# A nanobody against a stress-response A/B barrel protein

The surface this nanobody covers is a largely helical, polar face, bordered by hydrophobic side chains from neighbouring strands. It belongs to a stress-response A/B barrel domain-containing protein from Leotiomyceta fungi. All structures and binding effects here are computed, and none is measured in a laboratory.

Target sequence: MPITRVTLFKVPEEEHRQQLLAMYKTMAQDALKDGKPYIRSVRAGSTFDDQRRQGYTLAVVSEFDSVDDMNYYDNDCKAHANLKVVAKNVHQGVMMTFFESVTN

Starting nanobody: QVQLVESGGGLVQPGGSLRLSCAASGFDLLFFNKYWVRQAPGKGPEWLSHMSQSGYTIKYTDSVKGRFTISRDNAKNTLYLQMNSLKPDDTAVYYCVARDSWFPDLEYWGQGTQVTVSS

In silico complex, binder last:
Amino acid sequence: MPITRVTLFKVPEEEHRQQLLAMYKTMAQDALKDGKPYIRSVRAGSTFDDQRRQGYTLAVVSEFDSVDDMNYYDNDCKAHANLKVVAKNVHQGVMMTFFESVTN
Amino acid sequence: QVQLVESGGGLVQPGGSLRLSCAASGFDLLFFNKYWVRQAPGKGPEWLSHMSQSGYTIKYTDSVKGRFTISRDNAKNTLYLQMNSLKPDDTAVYYCVARDSWFPDLEYWGQGTQVTVSS
Repeated sequence: MPITRVTLFKVPEEEHRQQLLAMYKTMAQDALKDGKPYIRSVRAGSTFDDQRRQGYTLAVVSEFDSVDDMNYYDNDCKAHANLKVVAKNVHQGVMMTFFESVTN
Repeated sequence: QVQLVESGGGLVQPGGSLRLSCAASGFDLLFFNKYWVRQAPGKGPEWLSHMSQSGYTIKYTDSVKGRFTISRDNAKNTLYLQMNSLKPDDTAVYYCVARDSWFPDLEYWGQGTQVTVSS
């Protein structure tokens, strides 16, 4: 069952946001499981300056074929590990949640 | 309400075996990094084994590699440590630990179970 994942970052510096976005831009191709791409899709962008964003300046929507693939992404994926090293140095908050969509 | 409870410790002779269990409640071990840690009297904690969130990656410290096996049962929300070829140096309190990948403060510890290896 496909999993949709939403990740929001508080990243105050534009340079840092662009660094993370560059990594996300190629994540679906760079992330490999047993030598093959496994992430269904990744969409990421800087958020518009809207008062409701509550300081979350970067948003990511990713899709996985299963919970197992999403769990692999979190701890076993080299491409994501490289991204997390950068993210941990530049973010001031992370919110992450995931779900099975009830819509098509 | 979040709890990790270890069991299966006890007194065993050198060369013997024990299987430790760690039952989780209030949260799902499936989504956490899982560890076994031991602390011998007068020593600092030793992180023995790690199972990644997905179970894809499993690591052991050199002192237990080949003798100890980490495993899990997701349906029972339980982590295990099979300990074979036990030595007196394995005497310690054994803890299971669950740690989040993104939120490092989200880390749960059990109360520990005593393992004593003595003739």

Numbering runs sequentially along each chain, without an antibody scheme. Each candidate is made from, and compared with, the baseline: the best design so far.

## F31W

What happens when the binder's Phe31, which rests on the target's Val67, Met70 and Phe98, becomes tryptophan?

The modelled interaction gets weaker. No reliable pose emerges, so contacts cannot explain why.

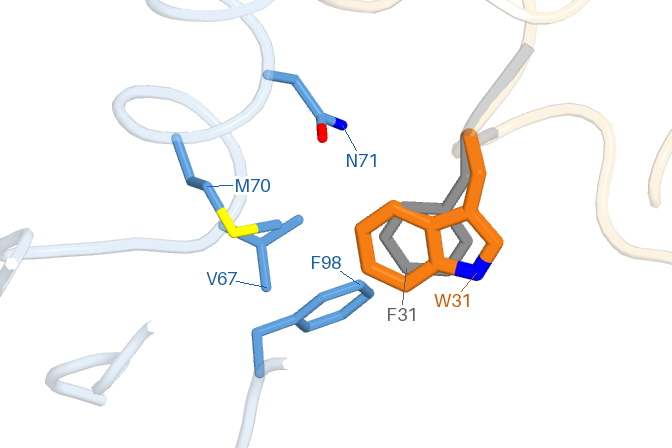
F31W near target Val67, Met70 and Phe98, with the old side chain gray, the new one orange and target residues blue. Each close-up shows one of several predicted models, with close polar atoms joined by dashes; the text counts only contacts that most of the models share.

## L30I

Binder Leu30 touches target Val67, and its backbone hydrogen-bonds to Asn71. How does isoleucine compare?

It is predicted to bind worse, and its placement is uncertain. Branching next to the backbone may suit this CDR1 position poorly.

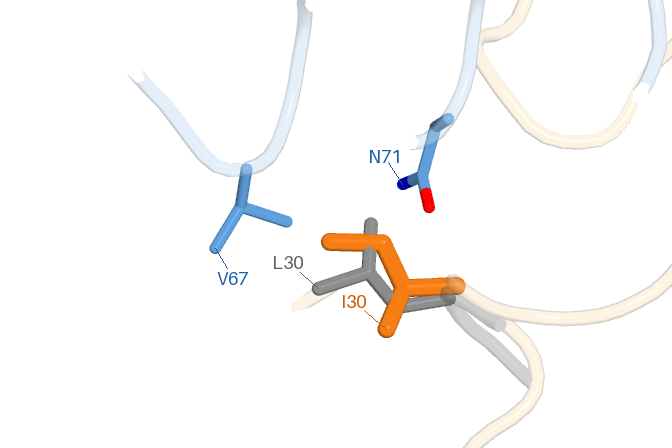
L30I beside target Val67 and Asn71.

## F31W and Q53N

Binder Gln53 hydrogen-bonds to target Asn71, Asp74 and Asn75. What if it shortens to asparagine while Phe31, over Val67, Met70 and Phe98, becomes tryptophan?

The pair comes out ahead in the prediction and becomes the baseline. Trp31 adds contact with Asn71, while Asn53 lies against Asn71 and bonds to Asn75. In CDR3, Ser101 gains bonds to target Lys84 and Lys88, and Trp102 reaches Lys88. Since F31W alone loses ground, the shorter amide probably helps, perhaps by letting the loops settle differently.

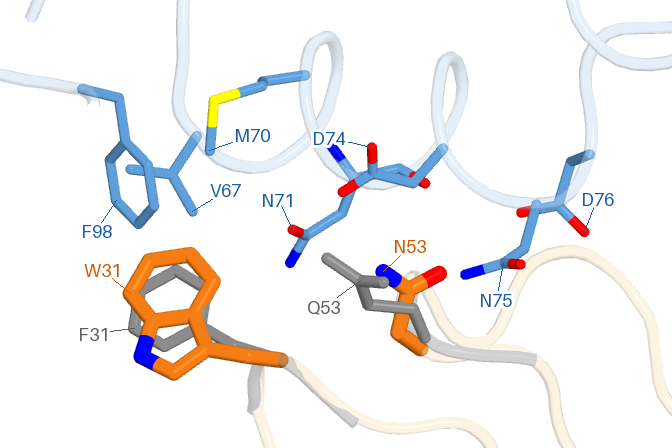
F31W and Q53N with target Val67, Asn71, Asn75 and Phe98.

## N53D and S101D

Binder Asn53 bonds to target Asn75, and Ser101 to Asn75, Lys84 and Lys88. What does aspartate at both positions do?

Predicted affinity is far lower, with no dependable pose. A negative charge at position 53 may be repelled by target Asp74 and Asp76, though this candidate cannot separate the mutations.

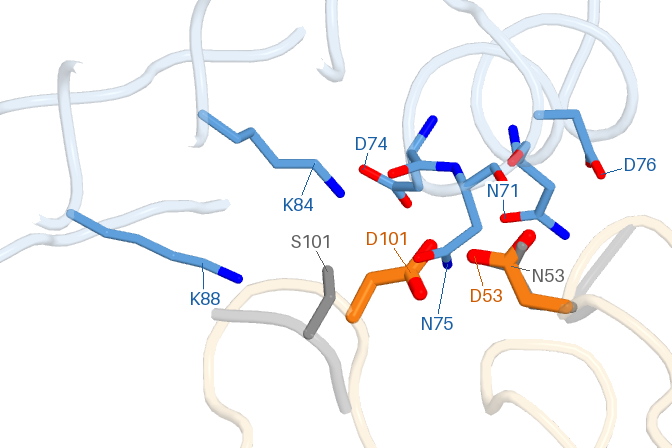
N53D and S101D, overlaid on the earlier pose, with target Asp74, Asp76, Lys84 and Lys88.

## N53P

How does proline fare in place of binder Asn53, which contacts target Asn71 and Asn75?

This candidate is predicted to bind much more weakly and cannot be placed with confidence. Proline has no hydrogen-bond donor and restricts the backbone, either of which could disturb CDR2.

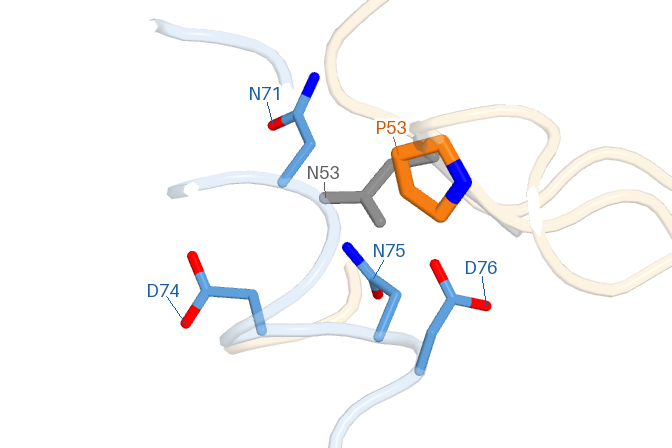
N53P near target Asn71, Asp74 and Asn75.

## S101D

Binder Ser101 hydrogen-bonds to target Asn75 and Lys84, and through its backbone to Lys88. What does aspartate do by itself?

The modelled interaction gets stronger, and the mutation joins the baseline. Asp101 keeps the backbone bond and forms salt bridges with both lysines. These apparently outweigh its lost Asn75 bond and reduced packing at Met70, Asn75 and Val94. The result also points to N53D as the liability in the double-aspartate candidate.

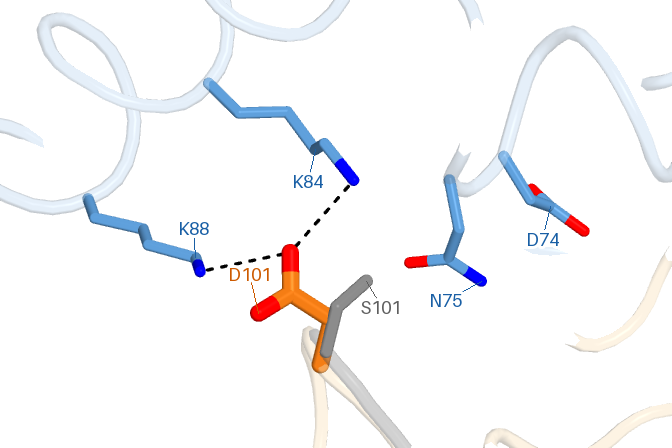
S101D beside target Lys84 and Lys88.

## S52T

Binder Ser52 hydrogen-bonds to target Asp76. What changes with threonine?

Predicted affinity is higher, so Thr52 is carried forward. It keeps the bond and also nestles against Asn75 and Asp76. The extra methyl group probably improves the fit without sacrificing the hydroxyl.

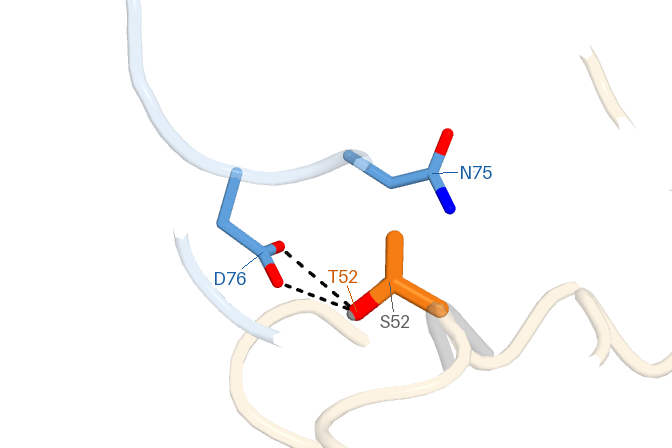
S52T beside target Asn75 and Asp76.

## N53G and S54N

Binder Asn53 now bonds to target Asp74 and Asn75, Ser54 bonds to Asp76, and both touch Asn71. What follows from glycine at 53 and asparagine at 54?

The pair falls far behind in the prediction, without a trustworthy pose. Glycine removes a bonding side chain and asparagine may crowd the serine's site, but neither can be singled out.

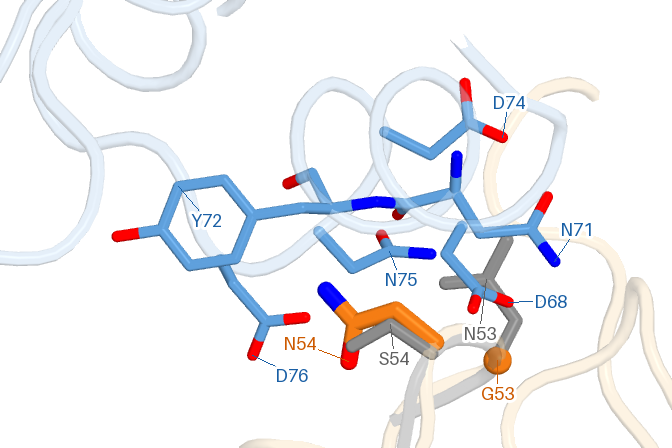
N53G and S54N, overlaid on the earlier pose, with target Asn71, Asp74, Asn75 and Asp76.

## S54Q

Binder Ser54 sits against target Asn71 and bonds to Asp76. What about glutamine there?

It is predicted to bind far worse, and the model finds no convincing arrangement. A long amide may not fit where a small hydroxyl reaches the carboxylate.

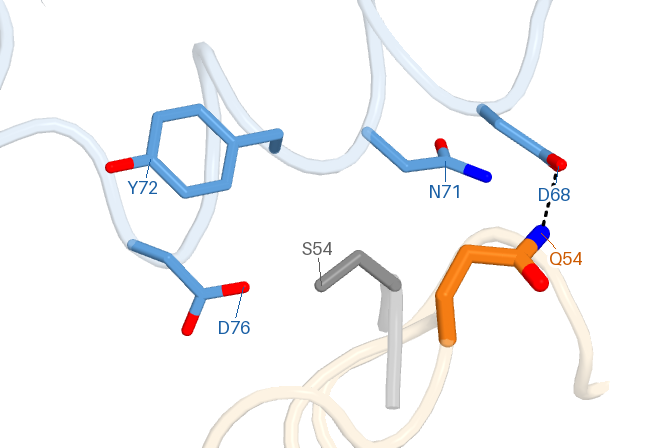
S54Q near target Asn71, Tyr72 and Asp76.

## Y56N

Binder Tyr56 lies against target Tyr72 and Asp76 and hydrogen-bonds to Asp34 in a loop. How does asparagine perform?

The modelled interaction gets much weaker. Asn56 retains only the Tyr72 contact, and seems too short to span the distance from helix to loop.

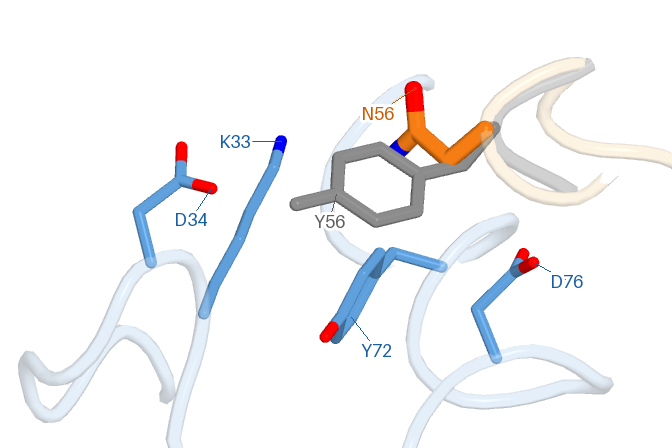
Y56N with target Asp34, Tyr72 and Asp76.

## W31Q

Binder Trp31 covers target Val67, Asn71 and Phe98. What if it becomes glutamine?

Predicted affinity is about the same, and Trp31 stays. Gln31 only grazes those residues and Met70. Binder Ser54 gains contact with Tyr72, while Leu30 loses its backbone bond to Asn71. A large ring here appears dispensable in this baseline.

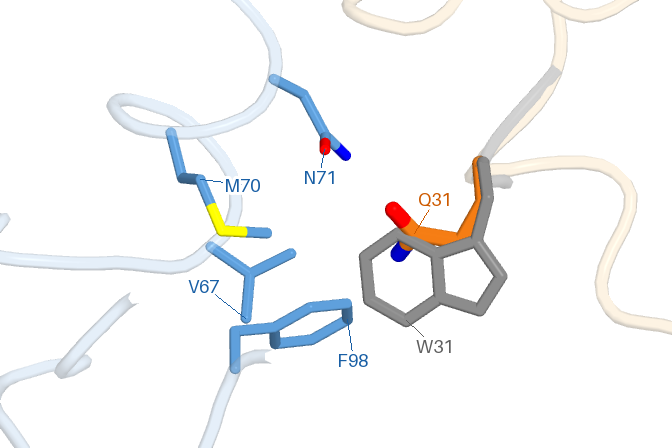
W31Q near target Val67, Met70, Asn71 and Phe98.

## Y56E

What does glutamate do in place of binder Tyr56, the partner of target Asp34, Tyr72 and Asp76?

The candidate is predicted to bind far more weakly, with its pose unresolved. As with asparagine, the ring is gone, and the two nearby aspartates may also repel the new charge.

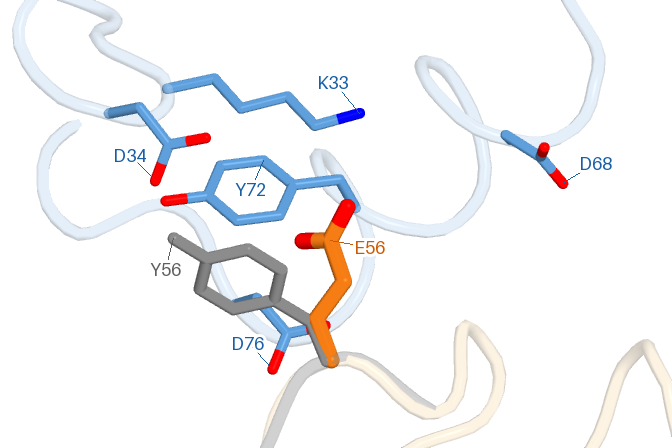
Y56E, overlaid on the earlier pose, with target Asp34, Tyr72 and Asp76.

## L30F

Binder Leu30 now contributes only its backbone bond to target Asn71. What is the effect of phenylalanine?

It comes out roughly level in the prediction, so leucine remains. Phe30 keeps the bond and leans on Val67 and Asn71, but that added contact seems to count for little.

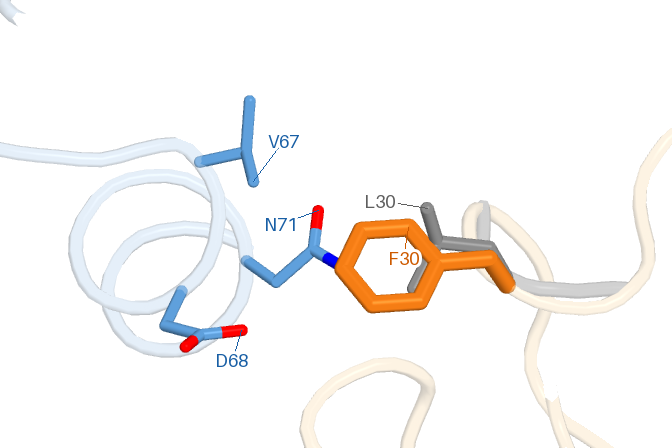
L30F beside target Val67 and Asn71.

## D101S

Binder Asp101 forms salt bridges with target Lys84 and Lys88. What happens on returning to serine?

The modelled interaction gets weaker, and aspartate stays. Ser101 bonds to Asn75 and Lys84 and keeps the backbone bond to Lys88. Neutral hydrogen bonds apparently cannot replace charge pairing here.

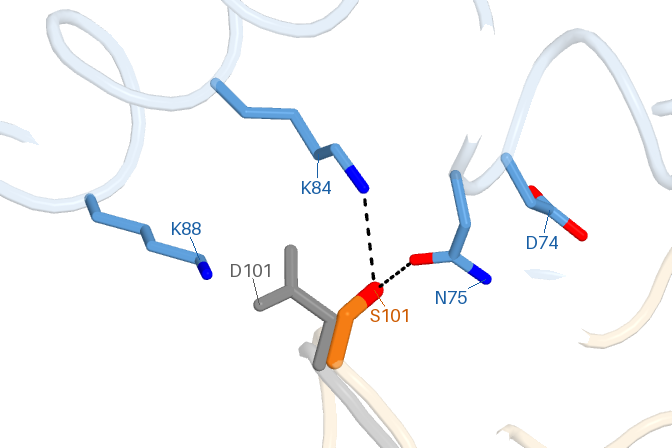
D101S with target Asn75, Lys84 and Lys88.

## L30N

How does asparagine compare with binder Leu30, whose backbone bonds to target Asn71?

Predicted affinity hardly moves, and the baseline stands. Asn30 adds a side-chain bond to Asn71, possibly little better than one to water. Like leucine and phenylalanine, and unlike isoleucine, it has no branch next to the backbone.

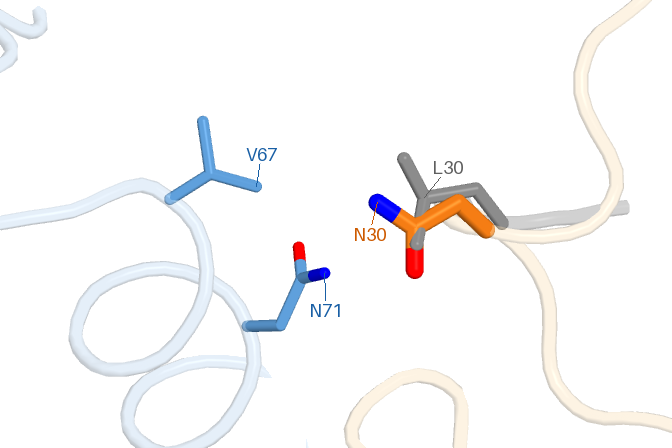
L30N beside target Val67 and Asn71.

## S54Y and Y56W

Binder Ser54 bonds to target Asp76, while Tyr56 bonds to Asp34 and rests on Tyr72 and Asp76. What do tyrosine at 54 and tryptophan at 56 bring?

Together they are predicted to bind much worse, and no credible pose results. Crowding at 54 and loss of the hydroxyl at 56 are both plausible causes.

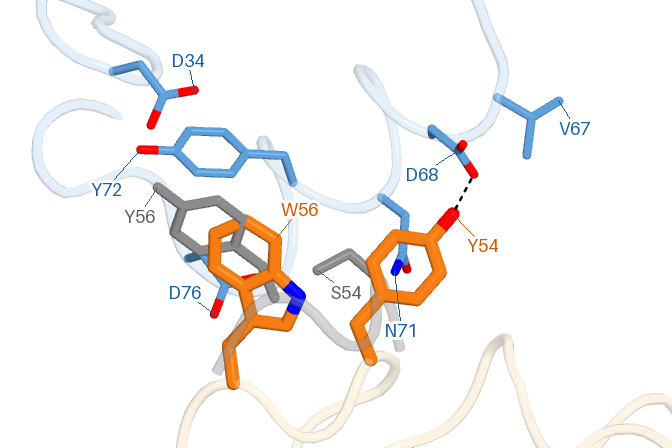
S54Y and Y56W with target Asp34, Asn71, Tyr72 and Asp76.

## The resulting design

The best design carries F31W, S52T, Q53N and S101D. It is predicted to bind far better than the starting nanobody, with moderate confidence in the modelled interface.

Final sequence: QVQLVESGGGLVQPGGSLRLSCAASGFDLLWFNKYWVRQAPGKGPEWLSHMTNSGYTIKYTDSVKGRFTISRDNAKNTLYLQMNSLKPDDTAVYYCVARDDWFPDLEYWGQGTQVTVSS

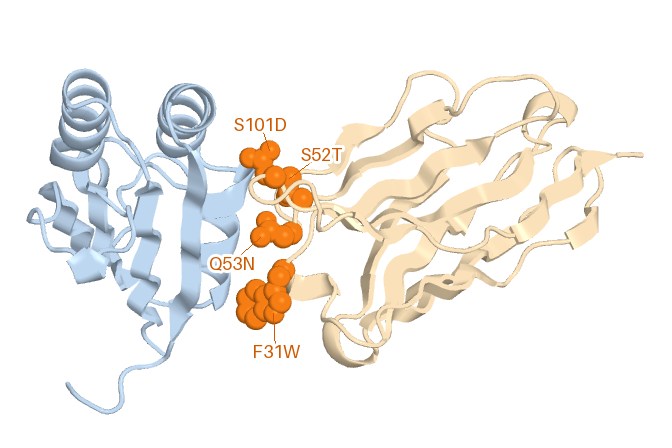
The final complex, with the target pale blue, the binder pale orange and the mutated side chains as orange spheres.

## What does this target want from a binder?

The predictions favor compact, uncharged hydrogen-bonding side chains facing target Asn71, Asp74, Asn75 and Asp76: the binder's Thr52, Asn53 and Ser54, supported by Asn33 and Thr57. They also favor Tyr56, which links target Tyr72 and Asp34, and an aspartate at binder position 101 to pair with Lys84 and Lys88.

Binder Trp102 lies against target Phe9, Lys84, Ala87 and Lys88, and Phe103 against Val94, although neither is tested by mutation. Binder positions 30 and 31 look more forgiving, but isoleucine at 30 and tryptophan at 31 each lose ground when introduced alone into the starting design.

The predictions argue against negative charge facing the target's aspartates, proline at binder position 53, larger side chains at 54, and giving up the tyrosine at 56.